Mutating a nanobody against a YokU family protein

A tryptophan flanked by a glutamate and a cysteine was the most distinctive residue of this site, on a YokU family protein from Bacillales. All structures and binding effects below are computed estimates that only experiments could confirm. Numbering is sequential along each chain, with no antibody scheme.

Target: MGHNELKICEWCEEKTASPFSSDVYWELPDGSRAIQITHVPGLRCSRCDMEYQEELVINEIEDQLMLIDTRAIDKEIEYNNLMAIPRLLKKNYFRF

Starting nanobody: QLQLVESGGGLVQAGGSMRLSCAASGFIYNYGMGWHRQAPGKQRELVAKIRDESTTYGDSVKGRFTISRDNTKNTVYLQMNSLKVEDTAVYYCAAFTIDYGRLRSYWGQGTQVTVSS

Computed backbone of the complex, before any changes:
């Protein structure tokens, strides 16, 4: 993780947001259940205490969950392990 | 889309008090709410934030300003006491949610507060 980079906070607009790892509760794309994704890369602002994930990280999680077999995921999974799950072939992706 | 309209700004003497109001176009009970301000030539800064019953204040206003909300009126207030010339700014009402990690925010157009010496 790039722990020494400061970024502009999306809420207060000060350059005081720094890398922050957090757990995020996430509903699966089919709406069947939710999982907890642990150690998700995010930001915390030291000025206004806002904690959030950047759009790129959110989009990557959304894309991964749409393209993998989620049946083997228990109630929680670590972020790096989630992102390491092999993606399904496009044909299987459309079988609903 | 939540829309926010501030009111109550104007001219006030140093040492005086003023109350700002923020009317929302919909229910606010599921949002965090806040006030920010921007003085000419300065960056916008947090003044006060409220989510549920938890409040956060900027260091320069702590002890002088109080944020509150009335969910039945979909309105947020900022009570400003012991005003200083340094409090002169445009004050913005804001609402936020965290949706699966994504920060979403909604901002009003602002109301001018001018503190004269």

That tryptophan, target Trp11, sat in a loop, surrounded by the binder's framework residues His36 and Trp107 and its CDR3 residues Ala94, Phe96, Leu103 and Ser105. CDR3 also reached a target strand at Trp26 and Glu27, a loop at Gln53, and a helix carrying Glu55, Ile58 and Glu62. Each candidate added one mutation to the best design so far and was compared with it.

The takeaway for Y100N was a large improvement in predicted binding. In CDR3, Tyr100 had rested against target Trp26 and Glu27. The smaller asparagine kept the Trp26 contact and made a hydrogen bond to the backbone of Glu27. Exposed backbone groups on a strand are good partners for a short amide, which may explain the gain. This mutation was carried forward.

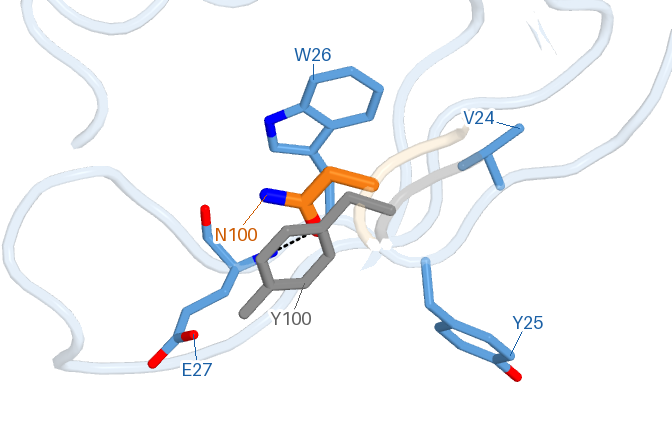
Y100N beside target Val24, Tyr25, Trp26 and Glu27, with the old side chain gray, the new one orange and the target's residues blue. Throughout, dashed lines are the polar contacts of just the one model drawn; some don't hold up in repeat predictions, and the text doesn't count them.

After G101L, the nanobody was expected to bind far more loosely. Its CDR3 Gly101 had shared a backbone-to-backbone hydrogen bond with target Gln53, whereas the leucine candidate could not be placed reliably. Such a close approach of two main chains may leave little room for a side chain, or require angles that glycine adopts most easily. Glycine stayed.

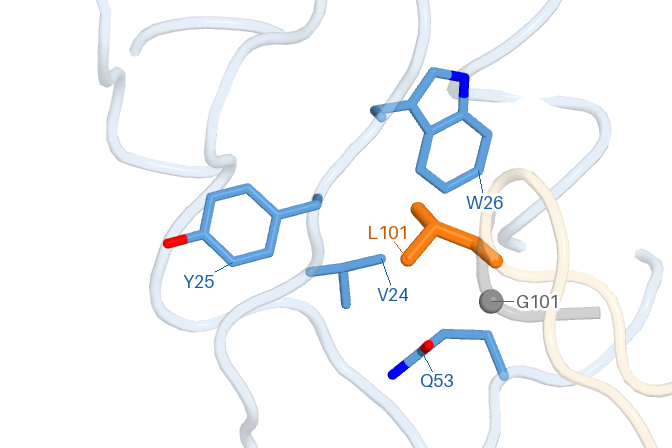
G101L laid onto the earlier design's pose, near target Val24, Tyr25, Trp26 and Gln53.

My reading of the prediction for R102L was that it weakened binding greatly. Arg102, in CDR3, had formed salt bridges with Glu55 and Glu62 on the target helix while lying against Ile58. Leucine still touched Glu55 and Ile58 but had no charge to offer. The salt bridge from binder Asp59 to target Arg47 also went, as did the hydrogen bond from binder Asn100 to target Glu27, so the damage seemed to spread. The mutation was dropped.

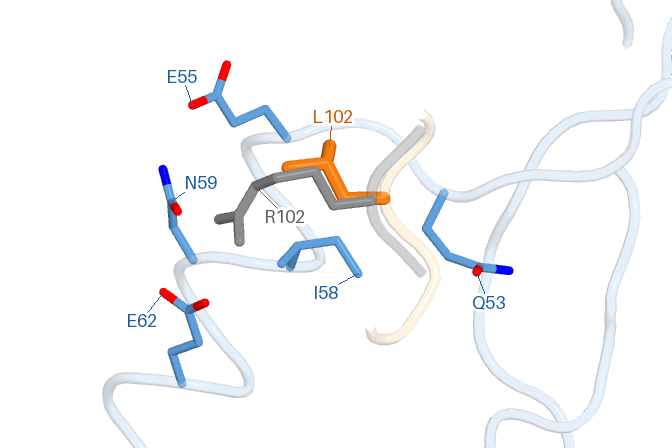
R102L with target Gln53, Glu55, Ile58, Asn59 and Glu62.

If the binder took on F96L, its complex was predicted to form far less readily. Phe96 in CDR3 had lain against target Trp11 and Met50, and with leucine the model settled on no trustworthy arrangement. Leucine is hydrophobic too, so I suspect that the broad, flat ring mattered in this spot beside an indole and a methionine. Phenylalanine was retained.

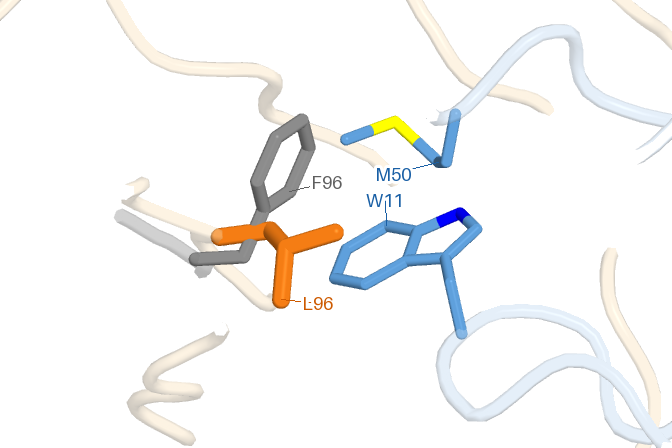
F96L with target Trp11 and Met50.

Grafting R102D onto the best design so far loosened its modelled grip severely. The arginine's salt bridges had tied CDR3 to target Glu55 and Glu62, and aspartate put a negative charge at the position facing those same acids. Repulsion is the natural inference, although the new complex was too uncertain for its contacts to be read. Arginine stayed.

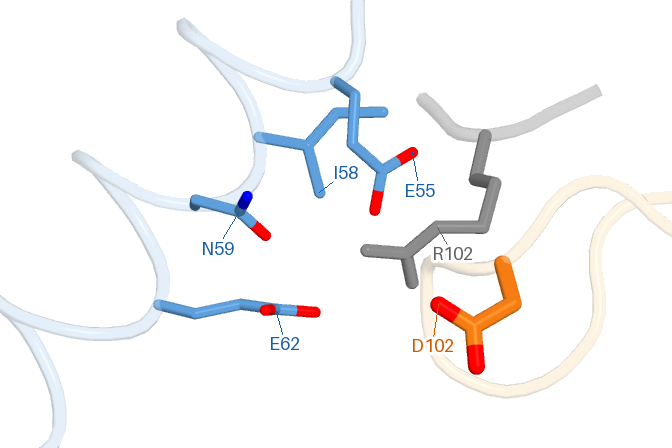
R102D laid onto the earlier design's pose, near target Glu55, Ile58, Asn59 and Glu62.

For N100G, the upshot was that computed binding deteriorated sharply. Glycine removed the side chain from a residue that had touched target Trp26 and hydrogen-bonded to the Glu27 backbone, and no dependable placement emerged. It also put two glycines in a row in CDR3, which may have made the loop floppier and costlier to order. The candidate was set aside.

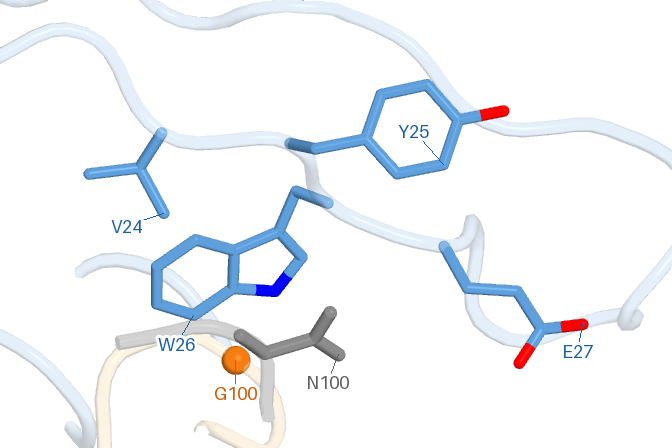
N100G with target Val24, Tyr25, Trp26 and Glu27.

After N100L, much looser binding was predicted. Leucine is close to asparagine in size and branching, but its side chain cannot make hydrogen bonds. The binder's position became uncertain, so there were no new contacts to compare with the old ones at target Trp26 and Glu27. Still, the result suggested that filling the space was not enough, and Asn100 was kept.

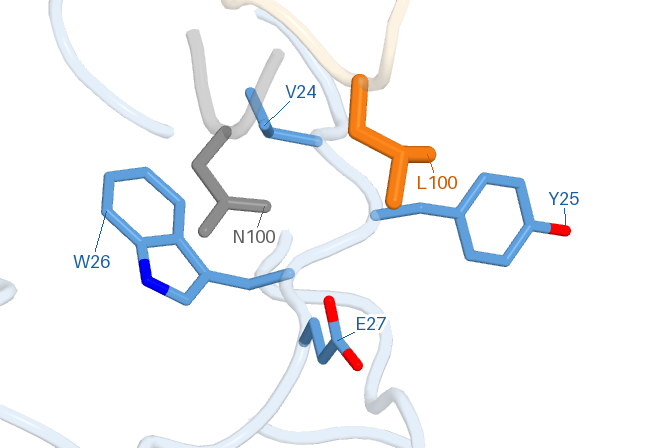
N100L laid onto the earlier design's pose, near target Val24, Tyr25, Trp26 and Glu27.

Going by the model, my guess was that T56I strengthened binding. In CDR2, Thr56 had touched Cys48 in a target loop, and isoleucine kept that contact while also reaching target Asp49. Both side chains branch at the beta carbon, but isoleucine trades the hydroxyl for a longer hydrocarbon arm, plausibly covering more target surface. This became the best design so far, carrying Y100N+T56I.

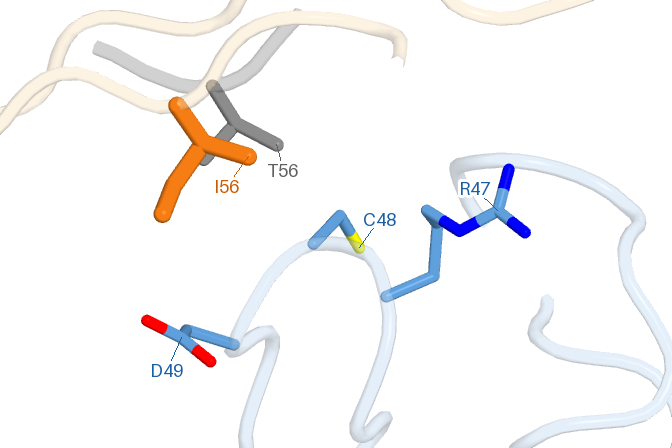
T56I with target Arg47, Cys48 and Asp49.

With R102F in the binder, the complex was expected to form much less readily. A phenyl ring could in principle lie against target Ile58, as arginine had, but it could not replace the salt bridges to Glu55 and Glu62. That explanation rests on chemistry, since this candidate yielded no reliable binding geometry. It was discarded.

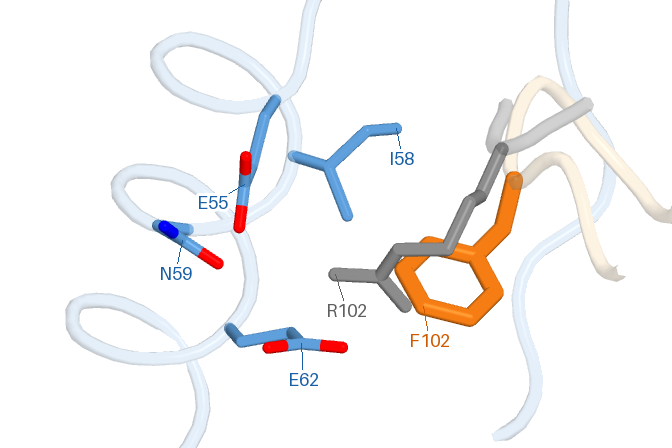
R102F with target Glu55, Ile58, Asn59 and Glu62.

Adding L103F to the best design so far improved its predicted grip on the target. Leu103 in CDR3 had contacted target Glu10, Trp11, Met50 and Tyr52. Phenylalanine kept all but Met50, and the binder shifted on the target. Its framework His36 gave up both packing against Trp11 and a hydrogen bond to that residue's backbone, and bonded to target Glu13 instead. Binder Arg44 lost its salt bridge to Glu13, while Lys49 in CDR2 gained hydrogen bonds to the backbone of target Glu10 and Trp11.

An aromatic ring may suit neighbours like Trp11 and Tyr52, but the benefit could equally have come from the rearranged contacts. The mutation was kept, giving Y100N+T56I+L103F.

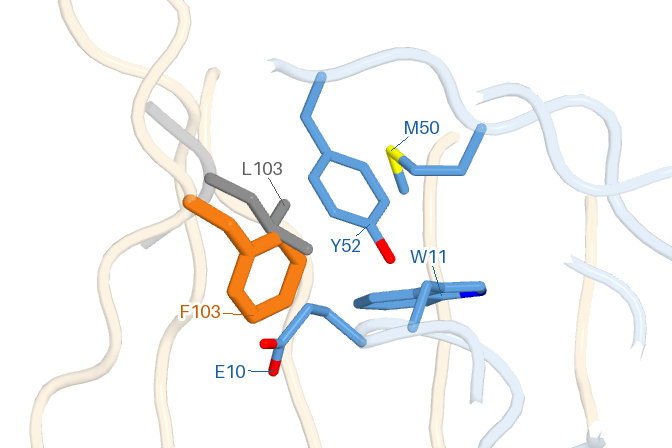
L103F with target Glu10, Trp11, Met50 and Tyr52.

The takeaway for D99Y was that predicted binding held about steady. Asp99 in CDR3 had made no lasting contact with the target, whereas tyrosine leaned on target Glu27 and hydrogen-bonded to it. The contacts alone did not explain why this brought no clear gain, though a new hydrogen bond often just replaces one made with water. Asp99 stayed.

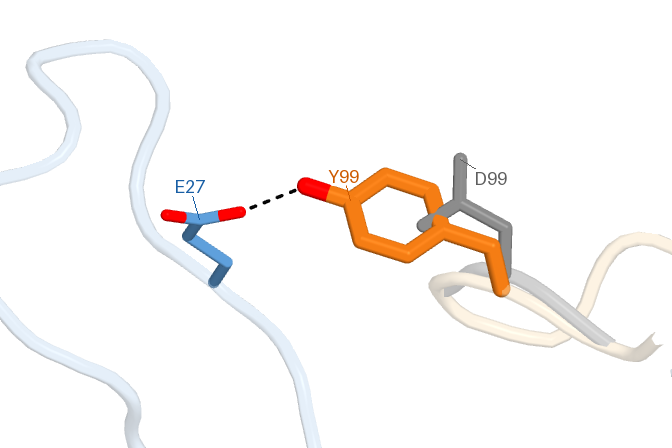
D99Y with target Glu27.

After R102M, the modelled binder held on far more loosely. In the best design so far, Arg102 made a hydrogen bond to target Asn59 in addition to its salt bridges and its Ile58 contact. Methionine only rested against target Glu55, and binder Asn100 lost its bond to the target's Glu27 backbone, as it had with R102L. A long, flexible but neutral side chain apparently could not anchor this stretch of CDR3, and the mutation was dropped.

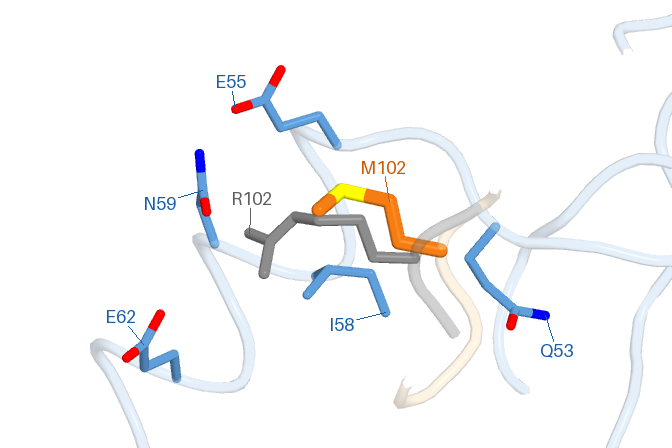
R102M with target Gln53, Glu55, Ile58, Asn59 and Glu62.

My expectation from the calculation was that R51Y weakened binding by a wide margin. Arg51 in CDR2 had lain against target Trp11 and Met50 and hydrogen-bonded to the backbone of Cys48, while tyrosine found no consistent partner. Binder Lys49 also lost its salt bridge to target Glu13, and binder Ile56 left Trp11. New contacts from binder Leu46, Ile56 and Phe96 to target Cys12, Cys48 and Met50, respectively, evidently did not compensate. A rigid ring probably could not follow the arginine's path to the target backbone, and Arg51 was retained.

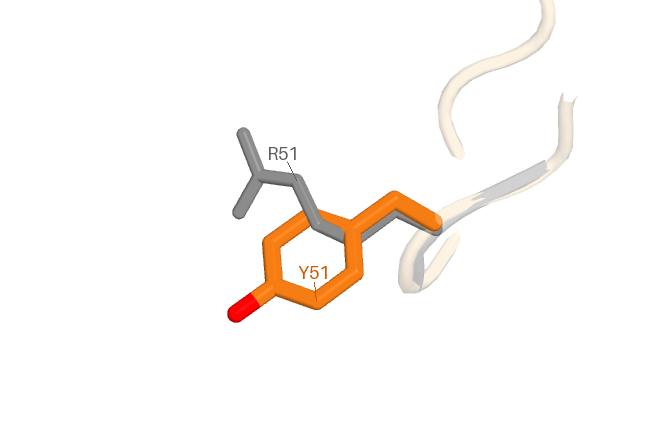
R51Y with the old binder laid onto the new pose and no target residue close enough to be drawn.

If the binder underwent F96G, its complex was computed to form far less readily. Phe96 had pressed against target Trp11, which glycine only grazed. Binder Lys49 lost both its hydrogen bond to the target's Glu10 backbone and its salt bridge to Glu13, and binder Ile56 came away from Trp11. Together with F96L, this suggested that the ring helped seat the binder around the tryptophan loop. The candidate was rejected.

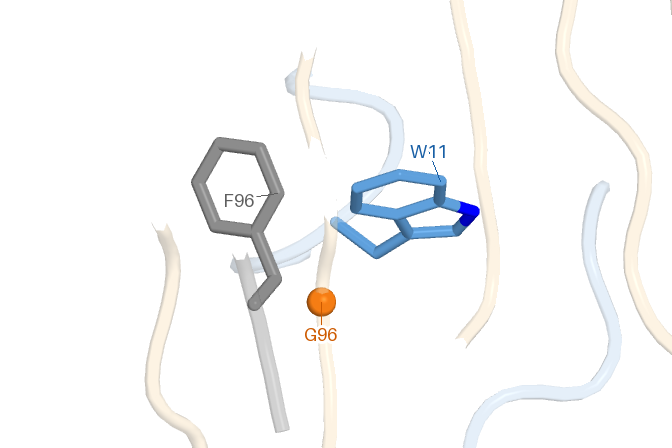
F96G with target Trp11.

Putting N100R into the best design so far greatly loosened its predicted hold. Arginine still touched target Trp26 but lacked the hydrogen bond to the Glu27 backbone. Added packing of binder Ile98 against target Tyr52, and of binder Arg102 against target Glu55, did not make up for the change. Arginine has hydrogen bond donors to spare, so the advantage of asparagine probably lay in its short reach as well as its polarity. Asn100 stayed.

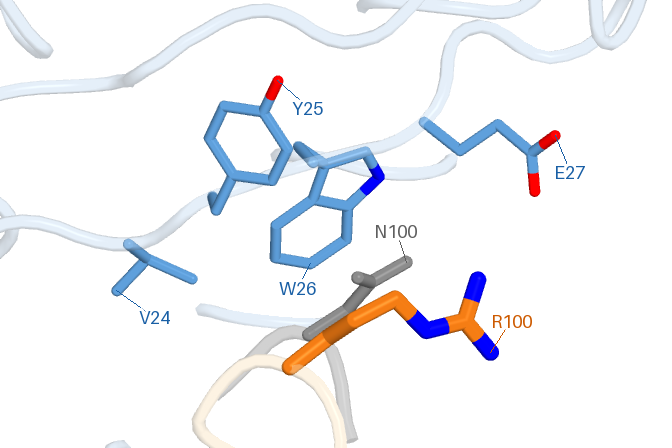
N100R with target Val24, Tyr25, Trp26 and Glu27.

For R102K, the bottom line was a steep deterioration in predicted binding. Lysine preserved the positive charge and the contact with target Ile58, but made neither the salt bridges to Glu55 and Glu62 nor the hydrogen bond to Asn59. Arginine's longer side chain and broad guanidinium group can engage several partners at once, which lysine's single amine apparently could not manage here. The mutation was not kept.

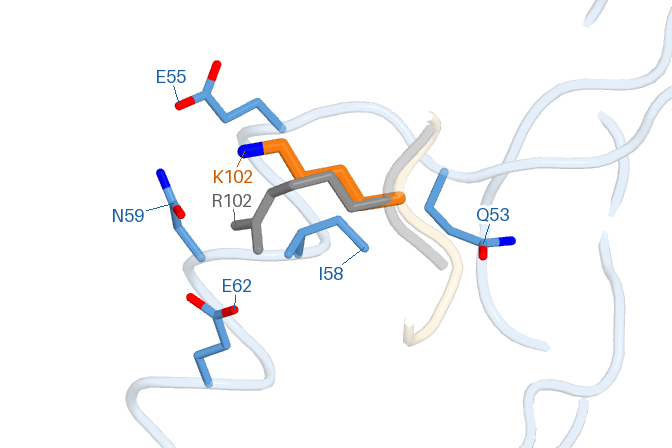
R102K with target Gln53, Glu55, Ile58, Asn59 and Glu62.

The best design overall was Y100N+T56I+L103F. It had a confidently modelled interface and was predicted to bind far better than the starting nanobody.

Final nanobody: QLQLVESGGGLVQAGGSMRLSCAASGFIYNYGMGWHRQAPGKQRELVAKIRDESTIYGDSVKGRFTISRDNTKNTVYLQMNSLKVEDTAVYYCAAFTIDNGRFRSYWGQGTQVTVSS

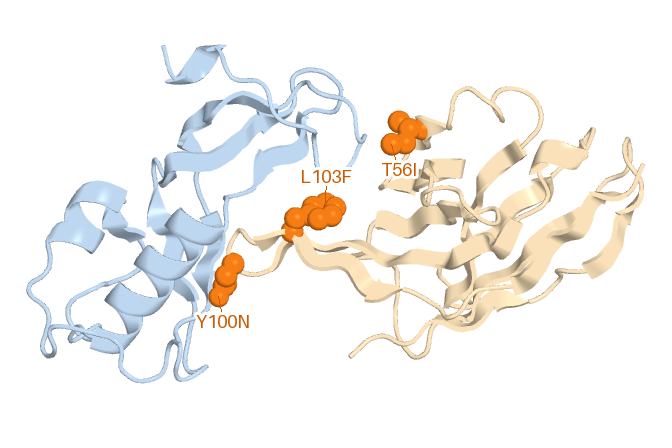
The whole final complex, with the target pale blue, the binder pale orange and the side chains of Y100N+T56I+L103F as orange spheres.

The predictions favored a binder that surrounded target Trp11 with aromatic and other nonpolar surface. In CDR3 that meant phenylalanine over leucine at both 96 and 103, and in CDR2 isoleucine over threonine at 56. Two long, basic CDR2 residues, Lys49 and Arg51, also lay against the tryptophan while hydrogen-bonding to nearby target backbone, although Lys49 was never varied.

Along the target's strand and helix, the predictions favored a specific run of CDR3 residues: a short amide at 100 for the Glu27 backbone, glycine at 101 against the Gln53 backbone, and arginine at 102 to span Glu55 and Glu62. Binder position 99 tolerated tyrosine without clear benefit. The choices to avoid, on these estimates, were removing the ring at 96, tyrosine at 51, glycine or a bulky or nonpolar side chain at 100, leucine at 101, and any of the tested replacements for Arg102, even lysine.